# Mutational analysis of a minibinder against a bacterial DUF86 domain-containing protein

The target is a DUF86 domain-containing protein from bacteria.

Target sequence: MSRRDPLIRVHHMLGNAREAVNMVRGRSRNDLETDRMLNLALVRLMEVIGEAAARVPADFQAGYNQVPWRDIADLRNRLIHGYDAINFDILWTIIQDDLPPLIRHLEAIVSEKT

Starting binder sequence: GPEARELSSLGAHLLMQVMSAYLASDDPARNRELMRDVEEFYQRFLEDNDSERSVRLLRRMYREFREAVRAAQ

The two are predicted to dock like this:
Amino acid sequence: MSRRDPLIRVHHMLGNAREAVNMVRGRSRNDLETDRMLNLALVRLMEVIGEAAARVPADFQAGYNQVPWRDIADLRNRLIHGYDAINFDILWTIIQDDLPPLIRHLEAIVSEKT
Amino acid sequence: GPEARELSSLGAHLLMQVMSAYLASDDPARNRELMRDVEEFYQRFLEDNDSERSVRLLRRMYREFREAVRAAQ
Repeated sequence: MSRRDPLIRVHHMLGNAREAVNMVRGRSRNDLETDRMLNLALVRLMEVIGEAAARVPADFQAGYNQVPWRDIADLRNRLIHGYDAINFDILWTIIQDDLPPLIRHLEAIVSEKT
Repeated sequence: GPEARELSSLGAHLLMQVMSAYLASDDPARNRELMRDVEEFYQRFLEDNDSERSVRLLRRMYREFREAVRAAQ
């Protein structure tokens, strides 16, 4: 059916998650709310990470259940619905607390497959 | 309180985001869609979460959310 390699999607998730964490380095929670270019870029990165996760085949996902694939895919749907109403405390928490463990899991997948 | 930082899963943080979006929105059609998402996601979180502390916190927040919704009607 598809000729796409699931690792391409994993690499996209990893690269965009790393970029989001890097963009907030040295920034504050208040910067996230007040710097419009920063918060628009971060929201877009969350959407792209979610899009990539949604395209990972279910049988591949089942092999790596430590990754919360369904929740990651929901980043696209939840943020798309509510950007003008986004809660920046929650977005900050996602980037600070949820992305670093995700990056570690994705790095392990890439390392195993290479 | 600091509910977002005490909850330990991405799923809980996303549910809180959808609840926040619902309360900030004045669009009835969008609010109906958001409420369906809140309900589906809340039930999924309860099924998937076995941390007693996190479940108690989320149930309290959900109850407060529903009360806020009723007060706005």

All structures and binding effects described here are computed, not measured.

## Round 1: R5H

R5H sends predicted binding sharply downward from the starting design. Binder R5 lies in a loop and has no lasting contact with the target, yet the histidine variant cannot be placed reliably. The contacts do not explain this loss, and the starting design remains the current lead.

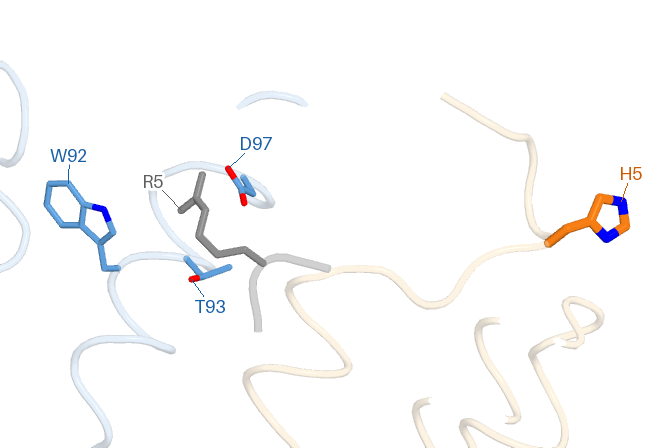
R5H overlaid on the earlier pose, with the old side chain in gray, the new one in orange and target W92, T93 and D97 in blue. Throughout, dashed lines are the polar contacts of just the one model drawn; only those that persist from model to model count as bonds in the text.

## Round 2: L14M

The L14M variant is predicted to bind less tightly than the current lead. In binder helix 1, L14 rests against target D71, L75 and R78, whereas methionine yields no dependable binding geometry. Both residues are hydrophobic, so the branched shape of leucine may suit this site better than a longer, more flexible chain. L14 is retained.

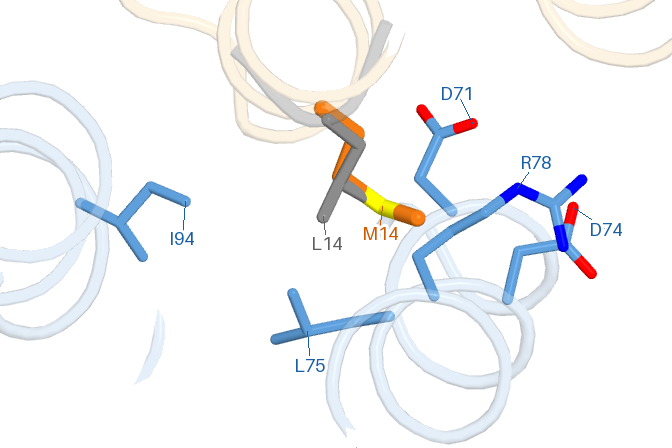
L14M with target D71, D74, L75, R78 and I94.

## Round 3: S20I

Modelled with the target, the S20I variant appears to be a much weaker binder. S20, in binder helix 1, only grazes target A85 and N87, and isoleucine leaves the complex poorly defined. A bulky, nonpolar side chain may be hard to accommodate beside the polar groups of this target loop. The mutation is dropped.

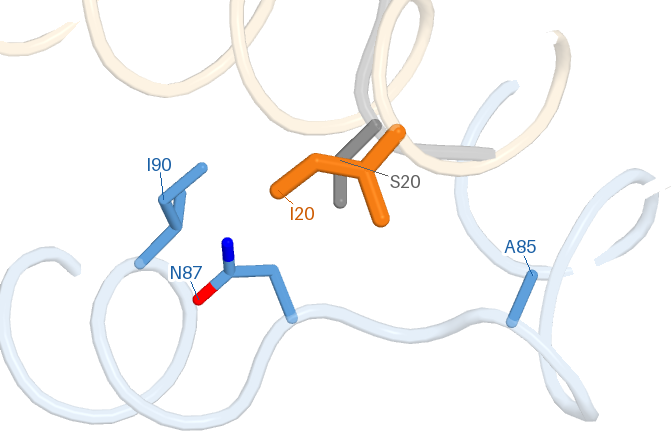
S20I overlaid on the earlier pose, with target A85, N87 and I90.

## Round 4: F41L

F41L moves predicted binding strongly upward. In binder helix 2, F41 makes only glancing contact with target D71, D74 and R78, while leucine settles against R78. Elsewhere, binder S8 gains packing against target P68, and binder Q17 gains a hydrogen bond to the backbone of target A85. The smaller side chain plausibly fits the aliphatic stem of the arginine and lets the rest of the binder seat more closely. This variant becomes the current lead.

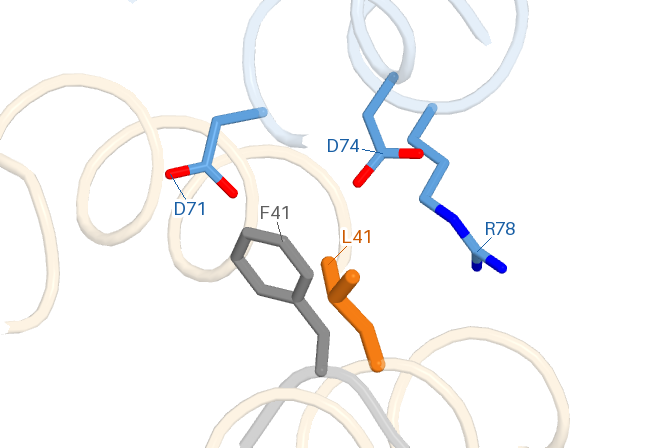
F41L with target D71, D74 and R78.

## Round 5: M16H+F45Y

The M16H+F45Y variant is expected to bind far less tightly than the current lead. Binder M16, in helix 1, brushes target I90, and binder F45, in helix 2, brushes target D71. The double mutant has no reliable placement. Both mutations add polarity, which may be unfavorable here, but their effects cannot be separated. Neither is kept.

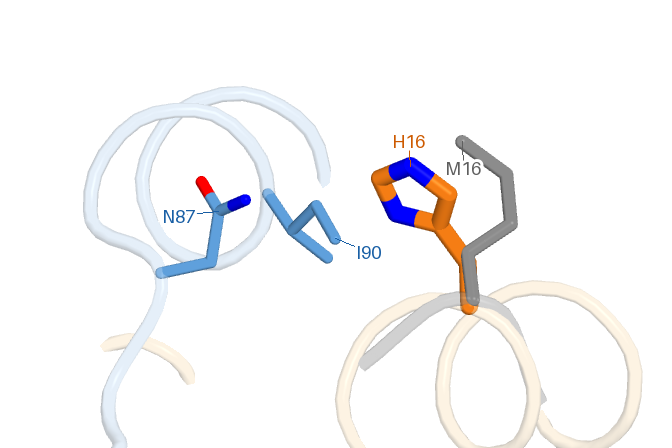
M16H overlaid on the earlier pose, with target N87 and I90.

## Round 6: G11E

In the modelled complex, G11E appears to weaken binding greatly. G11, in binder helix 1, lies just within reach of target D71, and with glutamate no clear binding mode emerges. Adding bulk and negative charge beside an aspartate could cause both crowding and repulsion. Glycine stays.

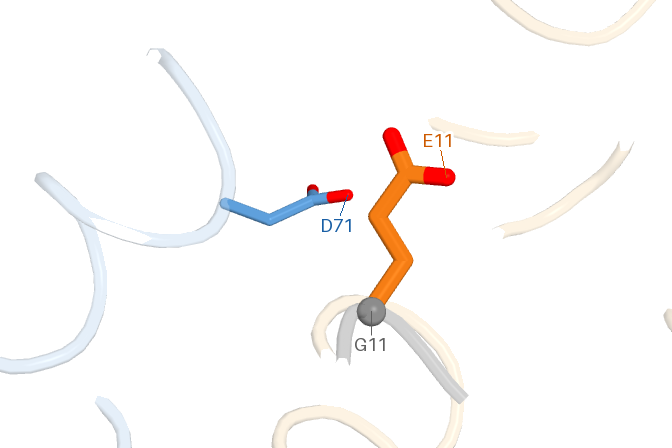
G11E overlaid on the earlier pose, with target D71.

## Round 7: L10V+L41P

Predicted binding falls steeply with L10V+L41P. Binder L10, in helix 1, nestles among target D71, I72, L75, I94 and D98, while binder L41, in helix 2, lies against target R78. The variant cannot be positioned with confidence. Valine may be too short for the partly hydrophobic site, and proline may distort helix 2, so either could be responsible. Both leucines are retained.

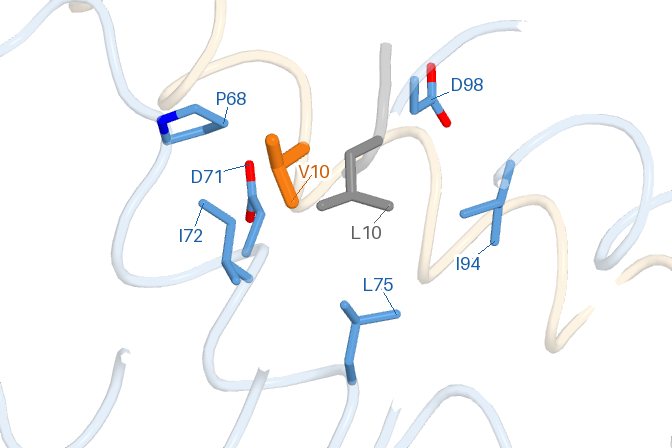
L10V overlaid on the earlier pose, with target P68, D71, I72, L75, I94 and D98.

## Round 8: S9Q+F45P

The S9Q+F45P variant is computed to bind much less tightly than the current lead. Binder S9, in helix 1, hydrogen bonds to target D98, and binder F45 lightly contacts target D71. After mutation, the arrangement of the complex is uncertain. Proline lacks the backbone hydrogen needed within helix 2 and is a plausible cause, although this round does not isolate it. The pair is discarded.

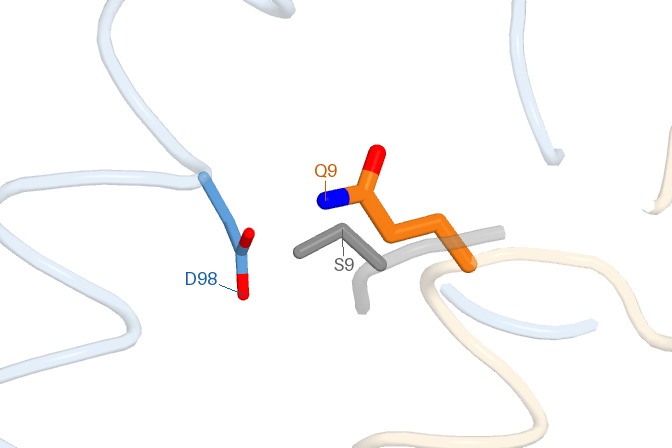
S9Q overlaid on the earlier pose, with target D98.

## Round 9: G11L+Q17Y

As modelled, the G11L+Q17Y variant seems a weaker binder. In binder helix 1, L11 now presses against target D71. Binder Y17 still meets target L79, N87 and I90, but lacks the glutamine's contact with I86 and its hydrogen bonds to the backbone of A85 and N87.

Binder S8 also loses target P68 and D71, and binder L14 loses target D74. New packing of binder D37 against target R78 and a salt bridge from binder E40 to target R70 apparently do not compensate. The lost hydrogen bonds may matter, but neither mutation can be singled out, and neither is kept.

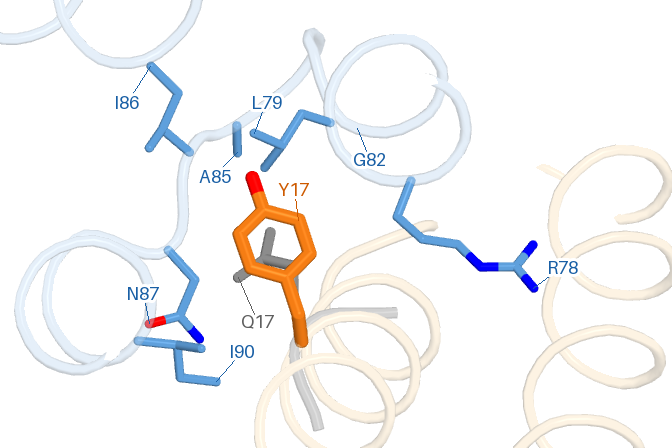
Q17Y with target R78, L79, G82, A85, I86, N87 and I90.

## Round 10: S9P+F45L

S9P+F45L shifts predicted binding upward. Binder P9 gives up the serine's hydrogen bond and only skims target D98, while binder L45, like the phenylalanine before it, has marginal contact with target D71. The gains lie elsewhere: binder L14 meets target R78, binder D48 meets target R70, and binder R44 is no longer near the like charge of target R78.

Proline is often tolerated at the start of a helix, where position 9 sits, and a smaller residue at 45 may let helix 2 settle. Their separate contributions are unknown, and both join F41L in the current lead.

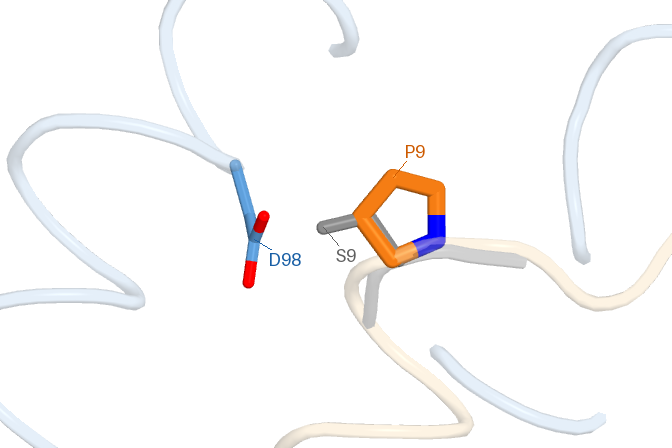
S9P with target D98.

## Round 11: L45Y

The L45Y variant is predicted to hold the target less tightly than the current lead. In binder helix 2, tyrosine turns a faint contact with target D71 into a hydrogen bond. However, binder R44 loses its salt bridge to that aspartate and again approaches target R78, and binder D48 loses its packing against target R70. The ring seems to disturb more than its hydrogen bond repays, so L45 stays.

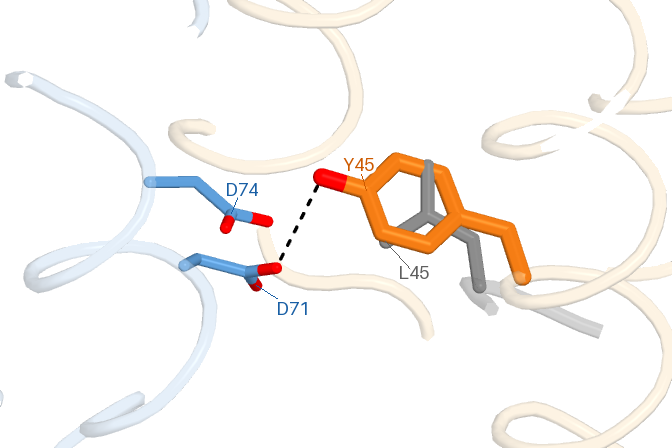
L45Y with target D71 and D74.

## Round 12: L41H

Modelled in the complex, the L41H variant looks like a weaker binder. Histidine preserves the helix 2 contact with target R78, but binder L14 and V18 both lose that arginine, and L14 also loses target D71. Binder V18 and A21 pick up target H81. As with phenylalanine, a ring at 41 appears less suited than leucine to the packing around the arginine. L41 is retained.

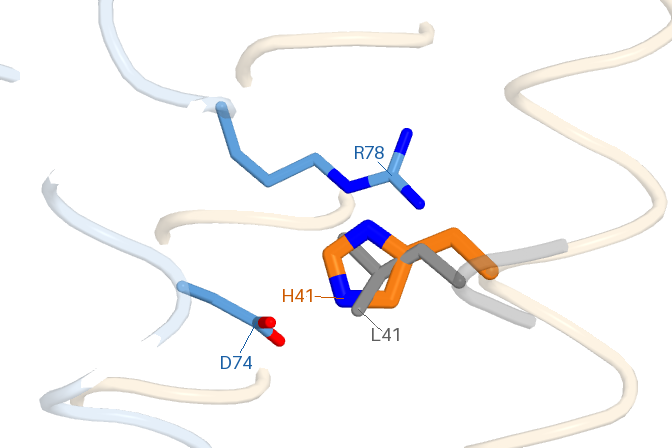
L41H with target D74 and R78.

## Round 13: E3R

E3R leaves predicted binding essentially level. Neither glutamate nor arginine at this binder loop position makes a persistent target contact, which probably explains why reversing the charge matters so little. The mutation is not carried forward.

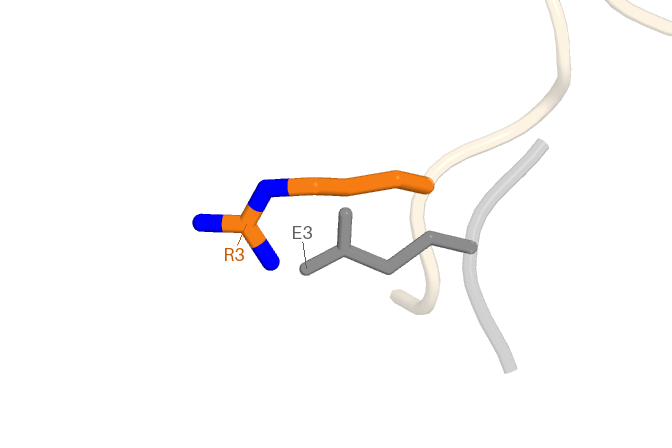
E3R, with no target residue close enough to be drawn.

## Round 14: A21V

The A21V variant is expected to bind about as tightly as the current lead. In binder helix 1, the larger valine firms up a slight contact with target A85, while binder L14 loses its contact with target L75. The gain and loss may offset each other, and A21 stays.

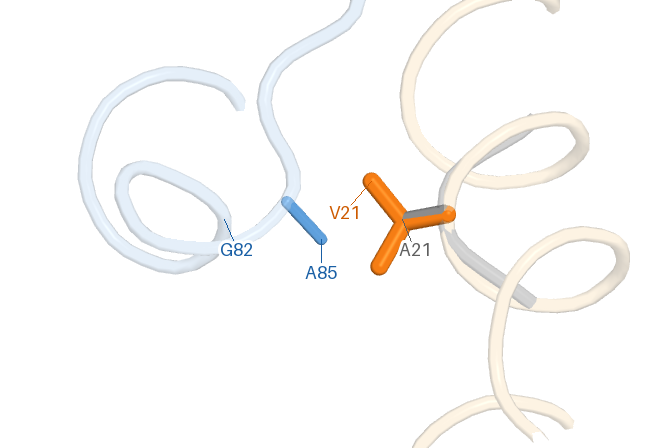
A21V with target G82 and A85.

## Round 15: L14A

In the computed complex, L14A appears to weaken binding. Binder L14 spans target D71, D74, L75 and R78, whereas alanine reaches only L75. Binder L10, H13 and Q17 lose packing against target D71, T93 and I90, respectively, although binder M16 gains target I90 and binder L41 gains target D74. Together with L14M, this suggests that both the size and shape of leucine matter. The current lead is unchanged.

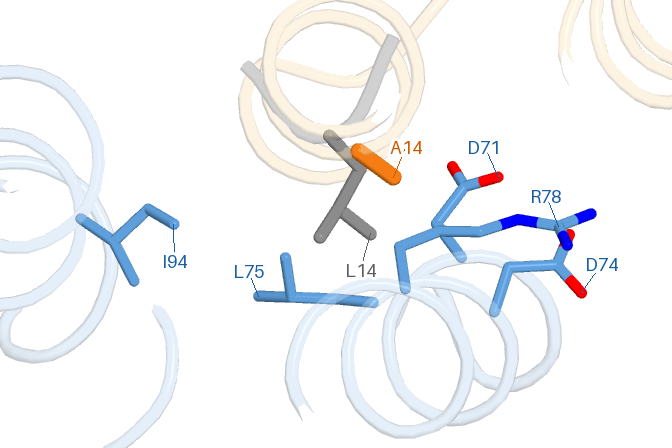
L14A with target D71, D74, L75, R78 and I94.

## Round 16: S8N+R44Q

Predicted binding drops sharply with S8N+R44Q. Binder S8, in the loop before helix 1, sits against target P68 and hydrogen bonds to target D71. Binder R44, in helix 2, forms salt bridges with target D71 and D74 despite lying against the positively charged target R70. The variant has no well-defined bound position. Neutral glutamine cannot form those salt bridges, but the larger asparagine at 8 may also contribute. Neither mutation is kept.

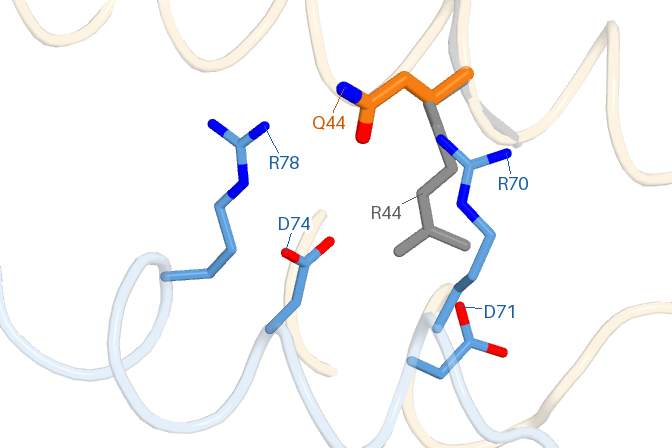
R44Q overlaid on the earlier pose, with target R70, D71, D74 and R78.

## Round 17: S8A

The S8A variant is predicted to bind far less tightly than the current lead. Without the hydroxyl, this binder loop residue loses its hydrogen bond to target D71 and its contact with target P68, and the binder shifts. Binder L14 trades target D71 and D74 for I94, which binder H13 loses, while binder R30 and E33 gain contacts with target H81 and G82, respectively. The serine probably helps hold the binder in register, and it is retained.

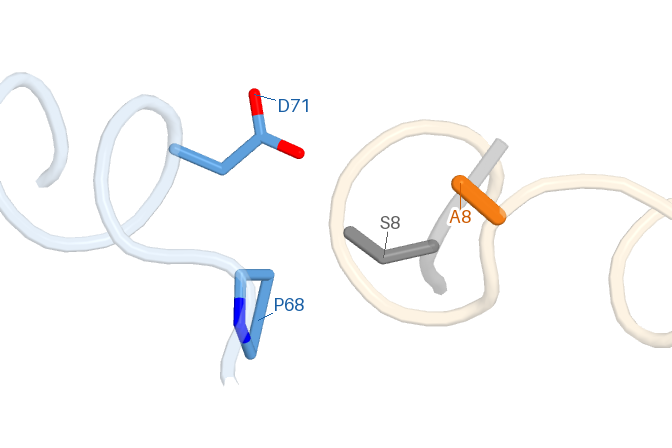
S8A with target P68 and D71.

## Final design and target preferences

The best design in the series is S9P+F41L+F45L. Its interface is confidently modelled, and its predicted binding is far better than that of the starting design.

Final binder sequence: GPEARELSPLGAHLLMQVMSAYLASDDPARNRELMRDVEELYQRLLEDNDSERSVRLLRRMYREFREAVRAAQ

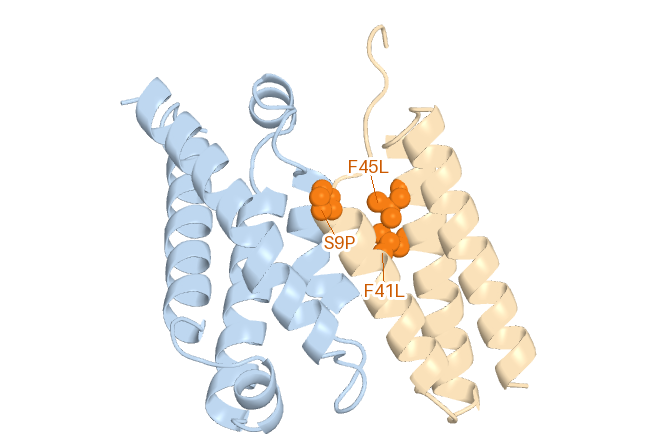
The final complex, with the target in pale blue, the binder in pale orange and the side chains that differ from the start as orange spheres.

The predictions favor a leucine-rich center. Binder L10 covers target I72 and I94, binder L14 lies across target D71, D74, L75 and R78, and binder V18 and L41 also meet that arginine. Leucine outperforms methionine and alanine at 14, phenylalanine and histidine at 41, and tyrosine at the more peripheral 45.

Around this center, the favored side chains are polar. Binder S8 supplies a hydroxyl to target D71, and binder R44 a positive charge to target D71 and D74. Binder Q17 hydrogen bonds to the backbone of target L79, A85 and N87. Binder H13, S20 and D37 hydrogen bond to target D98, N87 and H81, respectively, and binder R30 and D48 pair with target D84 and R70. Of these polar positions, only 8 and 20 are tested by single mutations, and serine is preferred in both cases.

The predictions argue against glutamate at binder position 11, isoleucine at 20 and, for unclear reasons, histidine at 5. Proline within helix 2 and replacement of L10, Q17 or R44 also look unfavorable, though only on the evidence of paired mutations. Throughout, the predictions favor preserving the network around target D71 and R78 over adding a contact at its expense.